Scientist: The target is a PTS EIIB type-3 domain-containing protein: MKIMICCGAGMSSSVLVEQMKKAARKQGDDVEIRAMAAEALMQHLQFETYDVVMLGPQLAFMAARLEEFLKDKGPNGKAIPFEVINSLDYGRLRGAAVLARAKQLIKENQK

The starting minibinder is: SNEKREIIRKLLEKFENKDDENFEEIYNEMVEFYKKHPDDKEILVIIDLQSGFSPEEFKEFLEELLAED

Modelled complex:
């Protein structure tokens, strides 16, 4: 499964991604986890898709806009599920919690 | 840790008093914290989140962090 973190330009997303990867390794999960700024992600989605997009809480103001953009960017032209990351989980670097939420969104989208 | 919690409390106090010009004291405490704990990235992440929040949103976030501990 492929997880995208949509983030700001700062270092915080790389720190969170490493904590998510650590949790995935501990659980034996086969996941790819990447982070991109929103503008780069919008261009990148022309060439590659993802199973879920998690939006950094500092970008919550663009959540509705990003959701609309993602409606047809998934496999077979379907929507990519997305959610704004809980700010406490982000700030506390709760990689296992963010990973678990991303997996839940993927599972719910498959129904 | 108590050191991290105190830094967060001082950040909240500065935002409540609208005294953004006194950031130097907090910056020095952050530097000292990193010298002692180079692998603890929470303070850096919290500062990075500030750039995307309004002052009121950041104040509420700091309050939630302090209440959680």
């Amino acid at each position: 499964m492929k997880i995208m973190i949509c983030c700001g330009a700062g270092m915080s997303s790389s720190v969170l991604v490493e904590q998510m990867k650590k949790a995935a390794r501990k659980q034996g999960d086969d996941v790819e986890i990447r982070a991109m700024a929103a503008e780069a992600l919008m261009q990148h989605l022309q060439f590659e898709t993802y199973d879920v997009v998690m939006l950094g809480p500092q970008l919550a103001f663009m959540a509705a806009r990003l959701e609309e953009f993602l409606k047809d960017k998934g496999p077979n032209g379907k929507a990519i599920p997305f959610e704004v990351i809980n700010s406490l989980d982000y700030g506390r670097l709760r990689g296992a919690a963010v990973l678990a939420r991303a997996k839940q969104l993927i599972k719910e989208n498959q129904k | 840790s108590n050191e991290k919690r105190e830094i967060i409390r001082k950040l909240l106090e500065k935002f409540e008093n609208k005294d953004d010009e006194n950031f130097e004291e907090i910056y020095n405490e952050m530097v000292e914290f990193y010298k002692k704990h180079p692998d603890d990235k929470e303070i850096l992440v919290i500062i990075d989140l500030q750039s995307g929040f309004s002052p009121e949103e950041f104040k509420e976030f700091l309050e939630e962090l302090l209440a959680e501990d």

Every structure and every effect on binding here is a computational prediction, not a measurement.

The first candidate carries Phe53→Trp in a binder loop and Glu64→Lys in helix 4. How does it fare?

Colleague: It is predicted to impair binding. In the starting design, Phe53 rests against the target's Pro57 and Gln58, and Glu64 against its Leu88. The candidate has no reliable pose, so neither the larger ring nor the reversed charge can be singled out. The starting design remains the running best.

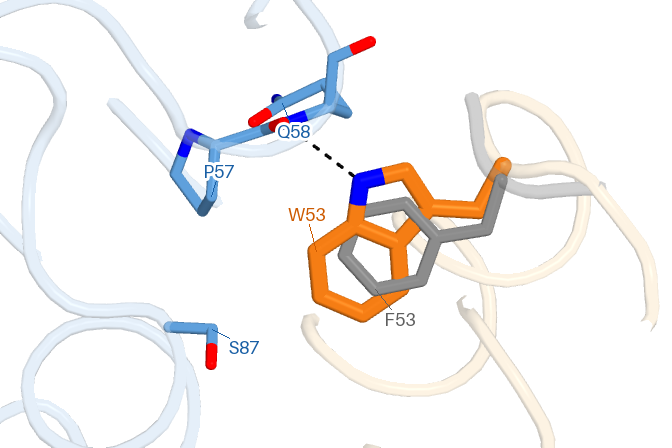
Phe53→Trp near target Pro57, Gln58 and Ser87, with the old side chain gray, the new one orange and target residues blue. Only one of the repeated predictions is pictured each time, with dashes for its possible hydrogen bonds; some don't hold up in repeat predictions, and the text doesn't count them.

Scientist: What about Leu49→Val in helix 3 with Leu65→Phe in helix 4?

Colleague: That pair is predicted to be damaging. Leu49 lies against the target's Pro57, Gln58 and Tyr90, while Leu65 touches its Leu88 and Arg92, with a backbone hydrogen bond to the latter. Valine may fall short, or phenylalanine may crowd its neighbors, but no dependable pose emerges to show either.

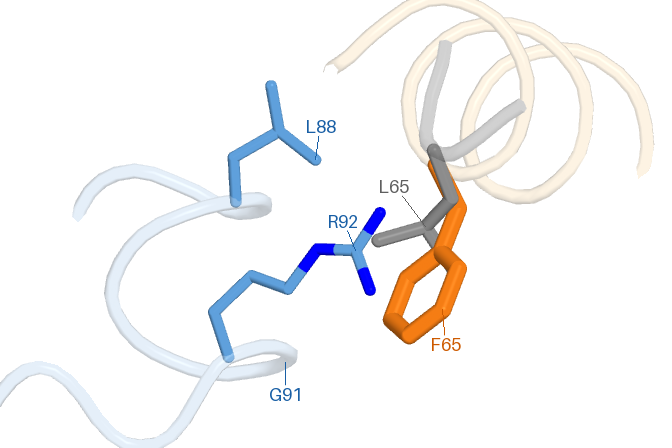
Leu65→Phe beside target Leu88, Gly91 and Arg92.

Scientist: And Phe61→Ile with Glu64→Trp, both in helix 4?

Colleague: Binding is predicted to be severely impaired. Phe61 covers the target's Ser87 and Leu88, and Glu64 also meets that leucine. The new contacts are uncertain; losing a flat ring at one site or adding a bulky one nearby could spoil the fit.

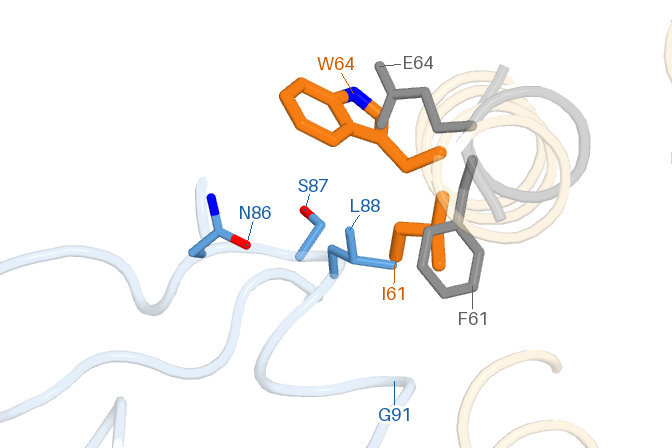
Phe61→Ile and Glu64→Trp with target Asn86, Ser87, Leu88 and Gly91.

Scientist: How about Val45→Asp in helix 3, plus Glu64→Phe?

Colleague: This is predicted to be highly damaging, and the binder cannot be placed with confidence. Val45 sits among the target's Ser12, Val15, Tyr90 and Leu93. Burying a carboxylate in that largely nonpolar patch is probably costly, though Phe64 may contribute.

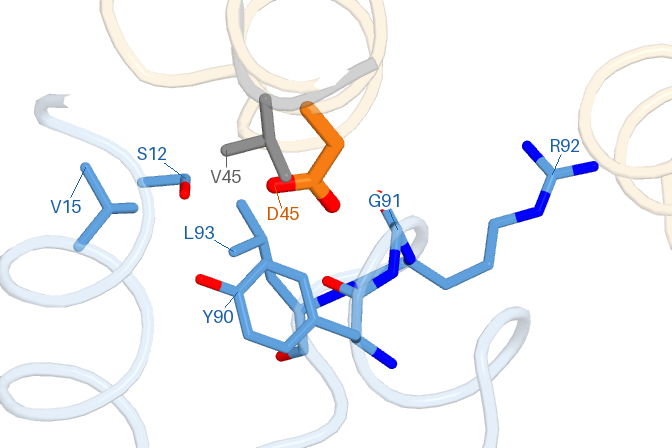
Val45→Asp laid onto the earlier design's pose, near target Ser12, Val15, Tyr90 and Leu93.

Scientist: What happens with Glu42→Lys and Val45→Ala in helix 3, and Asp69→Ile at the binder's C-terminus?

Colleague: Together they are predicted to impair binding greatly. Glu42 and Asp69 both form salt bridges with the target's Arg92, which neither lysine nor isoleucine can do. That is a plausible cause, but no trustworthy pose results, and the alanine's effect cannot be separated.

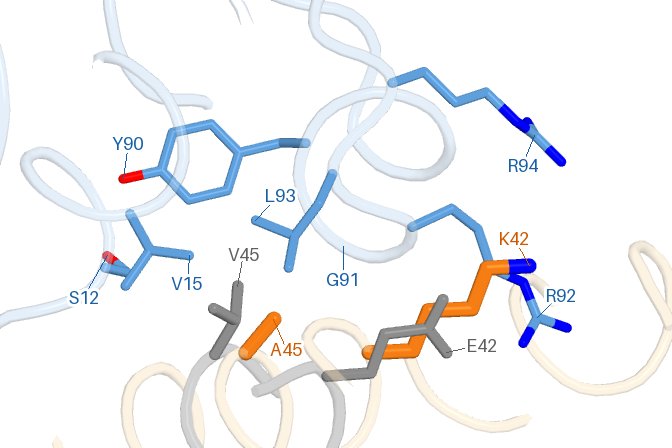
Val45→Ala and Glu42→Lys laid onto the earlier design's pose, near target Val15, Tyr90, Arg92 and Leu93.

Scientist: Suppose Glu42→Asp comes with Leu65→Ile and Glu68→Asn in helix 4?

Colleague: The combination is predicted to be very damaging. All three original residues engage the target's Arg92, and Glu68 bridges to its Arg94 too. Aspartate shortens one acid, asparagine neutralizes another, and isoleucine branches closer to the backbone. The pose is unresolved, but the hold on those arginines may loosen.

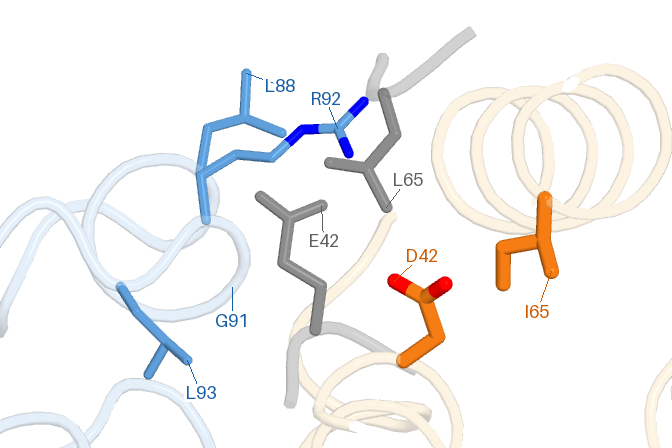
Glu42→Asp and Leu65→Ile with target Leu88, Gly91, Arg92 and Leu93.

Scientist: And Leu44→Ala in helix 3 with Glu68→Asp?

Colleague: That is predicted to impair binding sharply, with no settled pose. Leu44 has no consistent target contact, while Glu68 pairs with the target's Arg92 and Arg94. Aspartate keeps the charge, so the contacts do not readily explain this. Trimming Leu44 might weaken the binder's own packing.

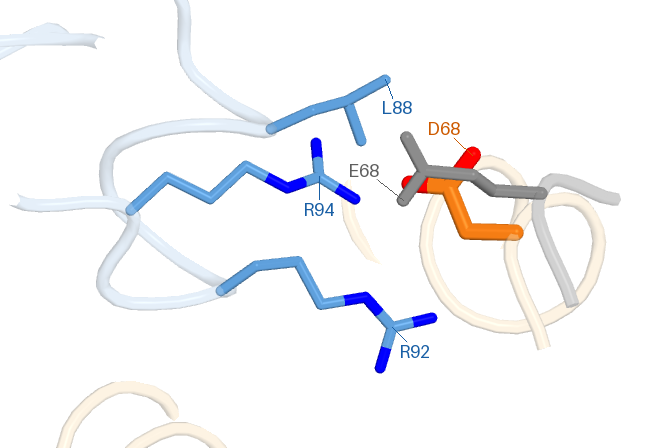
Glu68→Asp laid onto the earlier design's pose, beside target Leu88, Arg92 and Arg94.

Scientist: What of Leu49→Asn and Gly52→Leu in helix 3, together with Phe61→Arg?

Colleague: They are predicted to be severely damaging. Leu49 and Phe61 supply nonpolar surface to the target's Tyr90 and Leu88 respectively, and both turn polar. Gly52, which only grazes the target's Gln58, gains bulk. Any of these could matter, and the new arrangement is unclear.

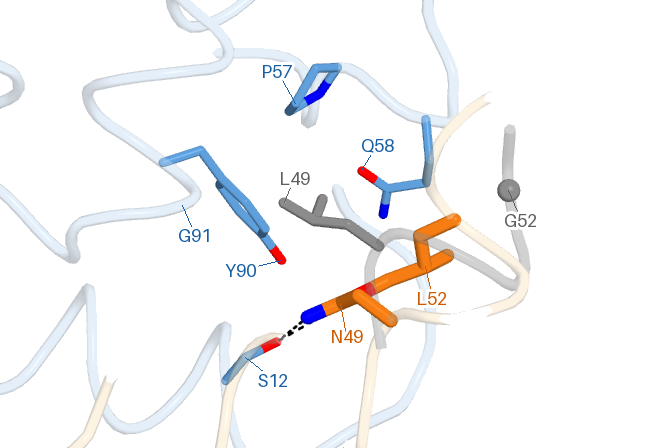
Leu49→Asn and Gly52→Leu near target Pro57, Gln58 and Tyr90.

Scientist: How does a candidate with Leu49→His, Phe53→Val and Glu68→Thr do?

Colleague: It is predicted to impair binding heavily. No credible pose is found, but a more polar residue 49 and a smaller residue 53 probably cover the target's Pro57 and Gln58 less well. Threonine also cannot replace the salt bridges of Glu68.

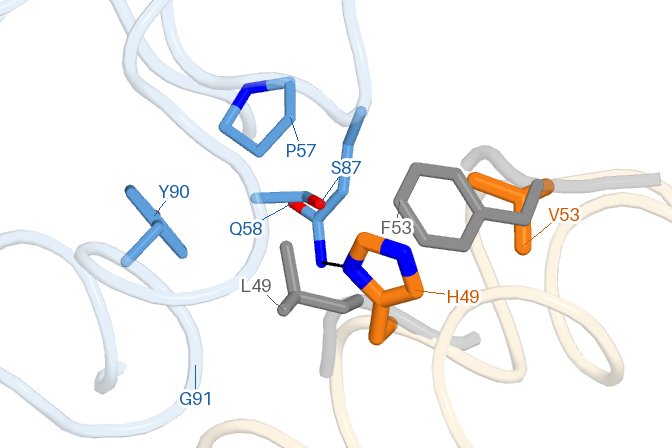
Leu49→His and Phe53→Val with target Pro57, Gln58, Ser87 and Tyr90.

Scientist: What about Val45→Ala with Ser51→Lys, both in helix 3?

Colleague: This pair is predicted to improve binding. Ala45 keeps the target's Tyr90 and Leu93, gives up its Ser12 and Val15, and picks up its Gly91. The binder's Asp48 gains a hydrogen bond to the backbone of target Met11, and Phe61 now reaches target Gly91. A smaller residue 45 may let the helix settle closer. Position 51 has no lasting contact before or after, yet it may share the credit. Both substitutions enter the running best.

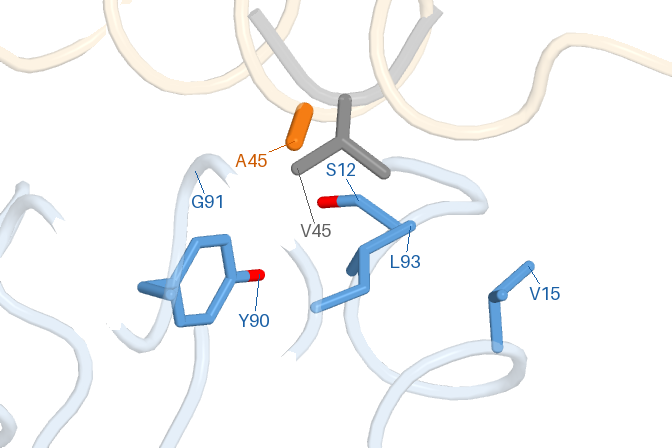
Val45→Ala among target Ser12, Val15, Tyr90, Gly91 and Leu93.

Scientist: On that background, what do Lys4→Arg in helix 1 and Lys41→Tyr in helix 3 do?

Colleague: They are predicted to be highly damaging. Lys41 leans on the target's Val15, and Lys4 makes no persistent contact. The candidate lacks a reliable pose, and these sparse contacts do not explain so large a drop.

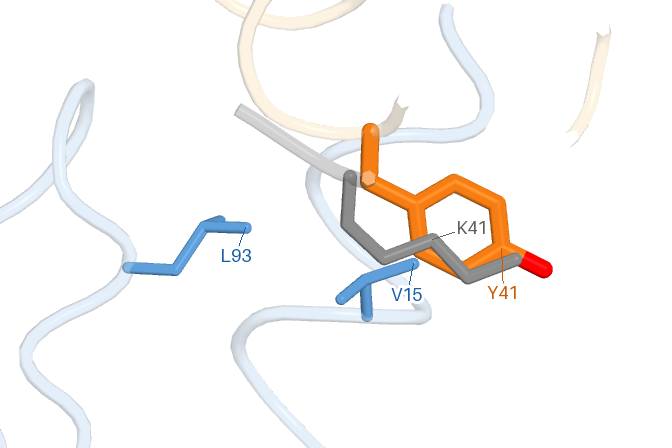
Lys41→Tyr beside target Val15 and Leu93.

Scientist: And Phe53→Trp with Glu57→Asp in the binder's helix 4?

Colleague: Binding is predicted to be impaired. Trp53 retains the phenylalanine's contacts with target Pro57 and Gln58, adds target Ser87, and hydrogen-bonds to the proline's backbone. The binder's residue 57 has no stable target contact in either form. The contacts leave the loss unexplained: touching more of the target need not mean a better prediction.

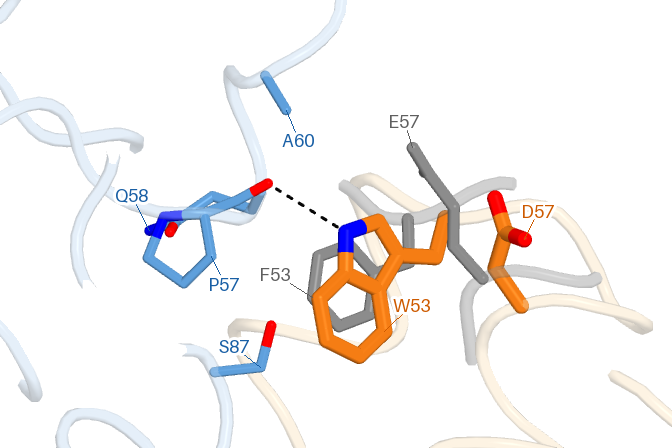
Phe53→Trp and Glu57→Asp with target Pro57, Gln58, Ala60 and Ser87.

Scientist: How about Glu13→Lys in helix 1 with Glu68→Asp?

Colleague: That is predicted to be advantageous, and both join the running best. Asp68 preserves the salt bridges to the target's Arg92 and Arg94 and now touches its Leu88, which the binder's Glu64 and Leu65 cease to contact. The shorter acid may fit more snugly, although the charge reversal at 13 could help even without a steady contact. Asp68 also appears in the damaging pair with Leu44→Ala, so its companion or the background seems to matter.

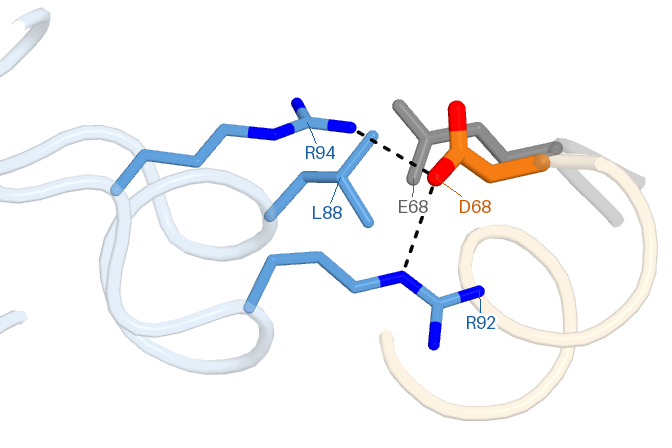
Glu68→Asp beside target Leu88, Arg92 and Arg94.

Scientist: What comes of Glu42→Lys, Leu49→Tyr and Gly52→Ala?

Colleague: The trio is predicted to impair binding drastically, leaving the pose undetermined. Lysine puts a positive charge where Glu42 pairs with the target's Arg92. The other two add bulk near its Gln58, so repulsion, crowding or both may be responsible.

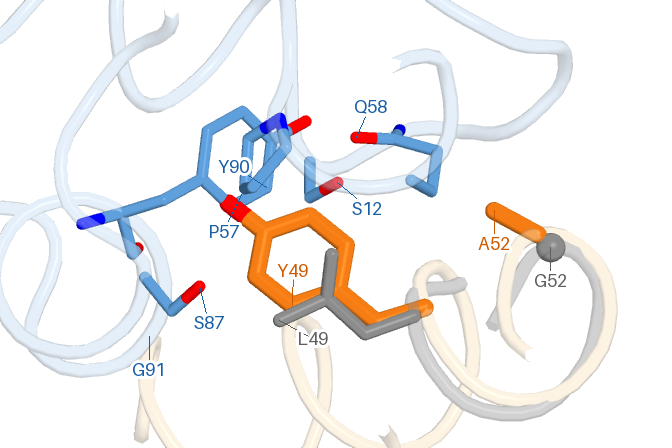
Leu49→Tyr and Gly52→Ala laid onto the earlier design's pose, near target Pro57, Gln58 and Tyr90.

Scientist: And Glu42→Leu with Asp48→Leu, in helix 3?

Colleague: These are predicted to be severely damaging. Asp48 nestles against the target's Gly10 and Ser12, hydrogen-bonding to the Met11 and Ser12 backbone and the Ser12 side chain. A carboxylate suits the exposed amides at the start of a helix like this one. Leucine can supply neither those bonds nor the salt bridge of Glu42. With no firm pose, either loss could dominate.

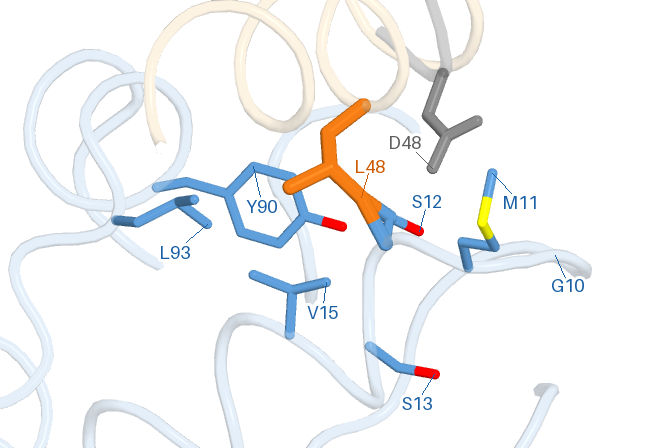
Asp48→Leu near target Gly10, Met11, Ser12 and Ser13.

Scientist: What about Lys41→Leu with Leu65→Glu?

Colleague: Binding is predicted to be greatly impaired. Lys41 contacts the target's Val15, and Leu65 lies along its Arg92, with a backbone hydrogen bond. An acid near arginine might look attractive, but position 65 may need a nonpolar side chain. The pose is uncertain, and Leu41 could also be responsible.

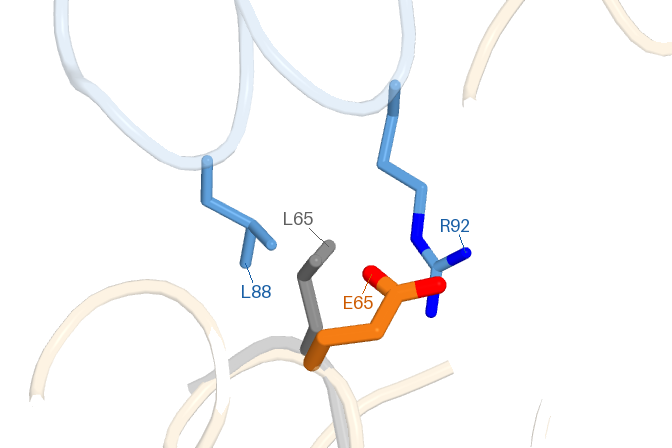
Leu65→Glu laid onto the earlier design's pose, beside target Leu88 and Arg92.

Scientist: How does Ile7→Leu in helix 1 fare with Lys41→Tyr and Leu65→Val?

Colleague: This candidate is predicted to improve binding and becomes the running best. Tyr41 touches the target's Val15 as lysine does. Val65 keeps the backbone hydrogen bond to target Arg92 but loses the packing against it, and residue 7 has no regular target contact either way. An aromatic ring may suit Val15, yet Tyr41 also belongs to the damaging pair with Lys4→Arg. The contacts do not reveal the source of the gain.

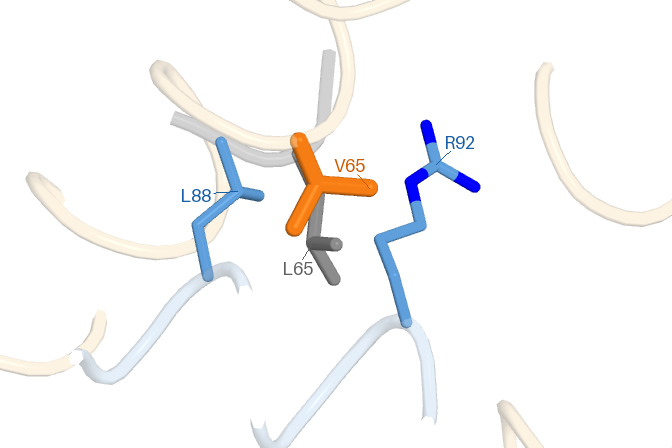
Leu65→Val beside target Leu88 and Arg92.

Scientist: And Ala45→Phe, Leu49→Val and Gly52→Ser?

Colleague: They are predicted to be very damaging, with no convincing pose. Ala45 fits against the target's Tyr90, Gly91 and Leu93, where a phenyl ring probably lacks room. Shortening Leu49 and adding a side chain beside target Gln58 may add to the cost.

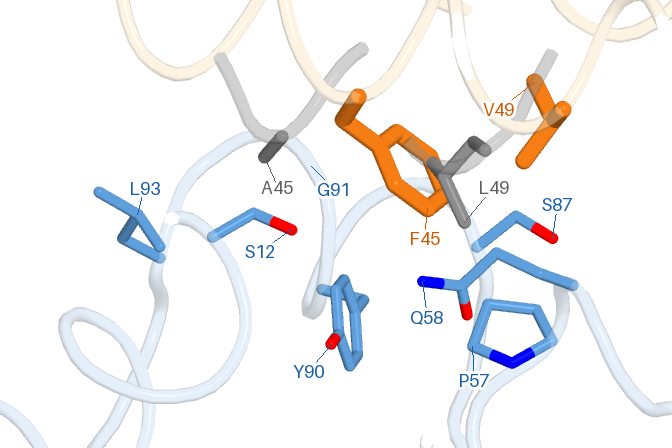
Ala45→Phe and Leu49→Val with target Pro57, Gln58, Tyr90, Gly91 and Leu93.

Scientist: Which design is best overall?

Colleague: The one carrying Ile7→Leu, Glu13→Lys, Lys41→Tyr, Val45→Ala, Ser51→Lys, Leu65→Val and Glu68→Asp. Together these are predicted to improve binding greatly over the start, with a confidently modelled interface.

Its sequence is: SNEKRELIRKLLKKFENKDDENFEEIYNEMVEFYKKHPDDYEILAIIDLQKGFSPEEFKEFLEEVLADD

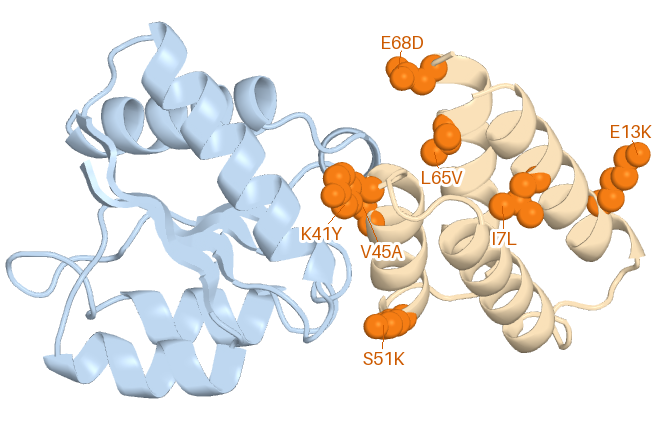
The whole final complex, with the target pale blue, the binder pale orange and side chains that differ from the start as orange spheres.

Scientist: So what does this target want from a binder?

Colleague: The predictions favor a nonpolar center flanked by acids, presented mainly by helices 3 and 4. On one side, the binder's Asp48 hydrogen-bonds to the target's Met11 and Ser12. On the other, Glu42, Asp68 and Asp69 pair with the target's Arg92, and Asp68 also reaches its Arg94.

Between them, they favor a small residue such as alanine at 45 against the target's Tyr90, Gly91 and Leu93, leucine at 49 and phenylalanine at 53 over its Pro57, and phenylalanine at 61 by its Ser87. Tyrosine at 41 and valine at 65 fit the best design, though neither is shown to be necessary.

The predictions argue against removing or reversing those acids, putting charge or bulk at 45, replacing Leu49, Phe53 or Phe61, enlarging Gly52, or making 65 aromatic or acidic. Since every candidate combines substitutions, each of these preferences is an inference, and a residue that fares badly in one combination may still suit another.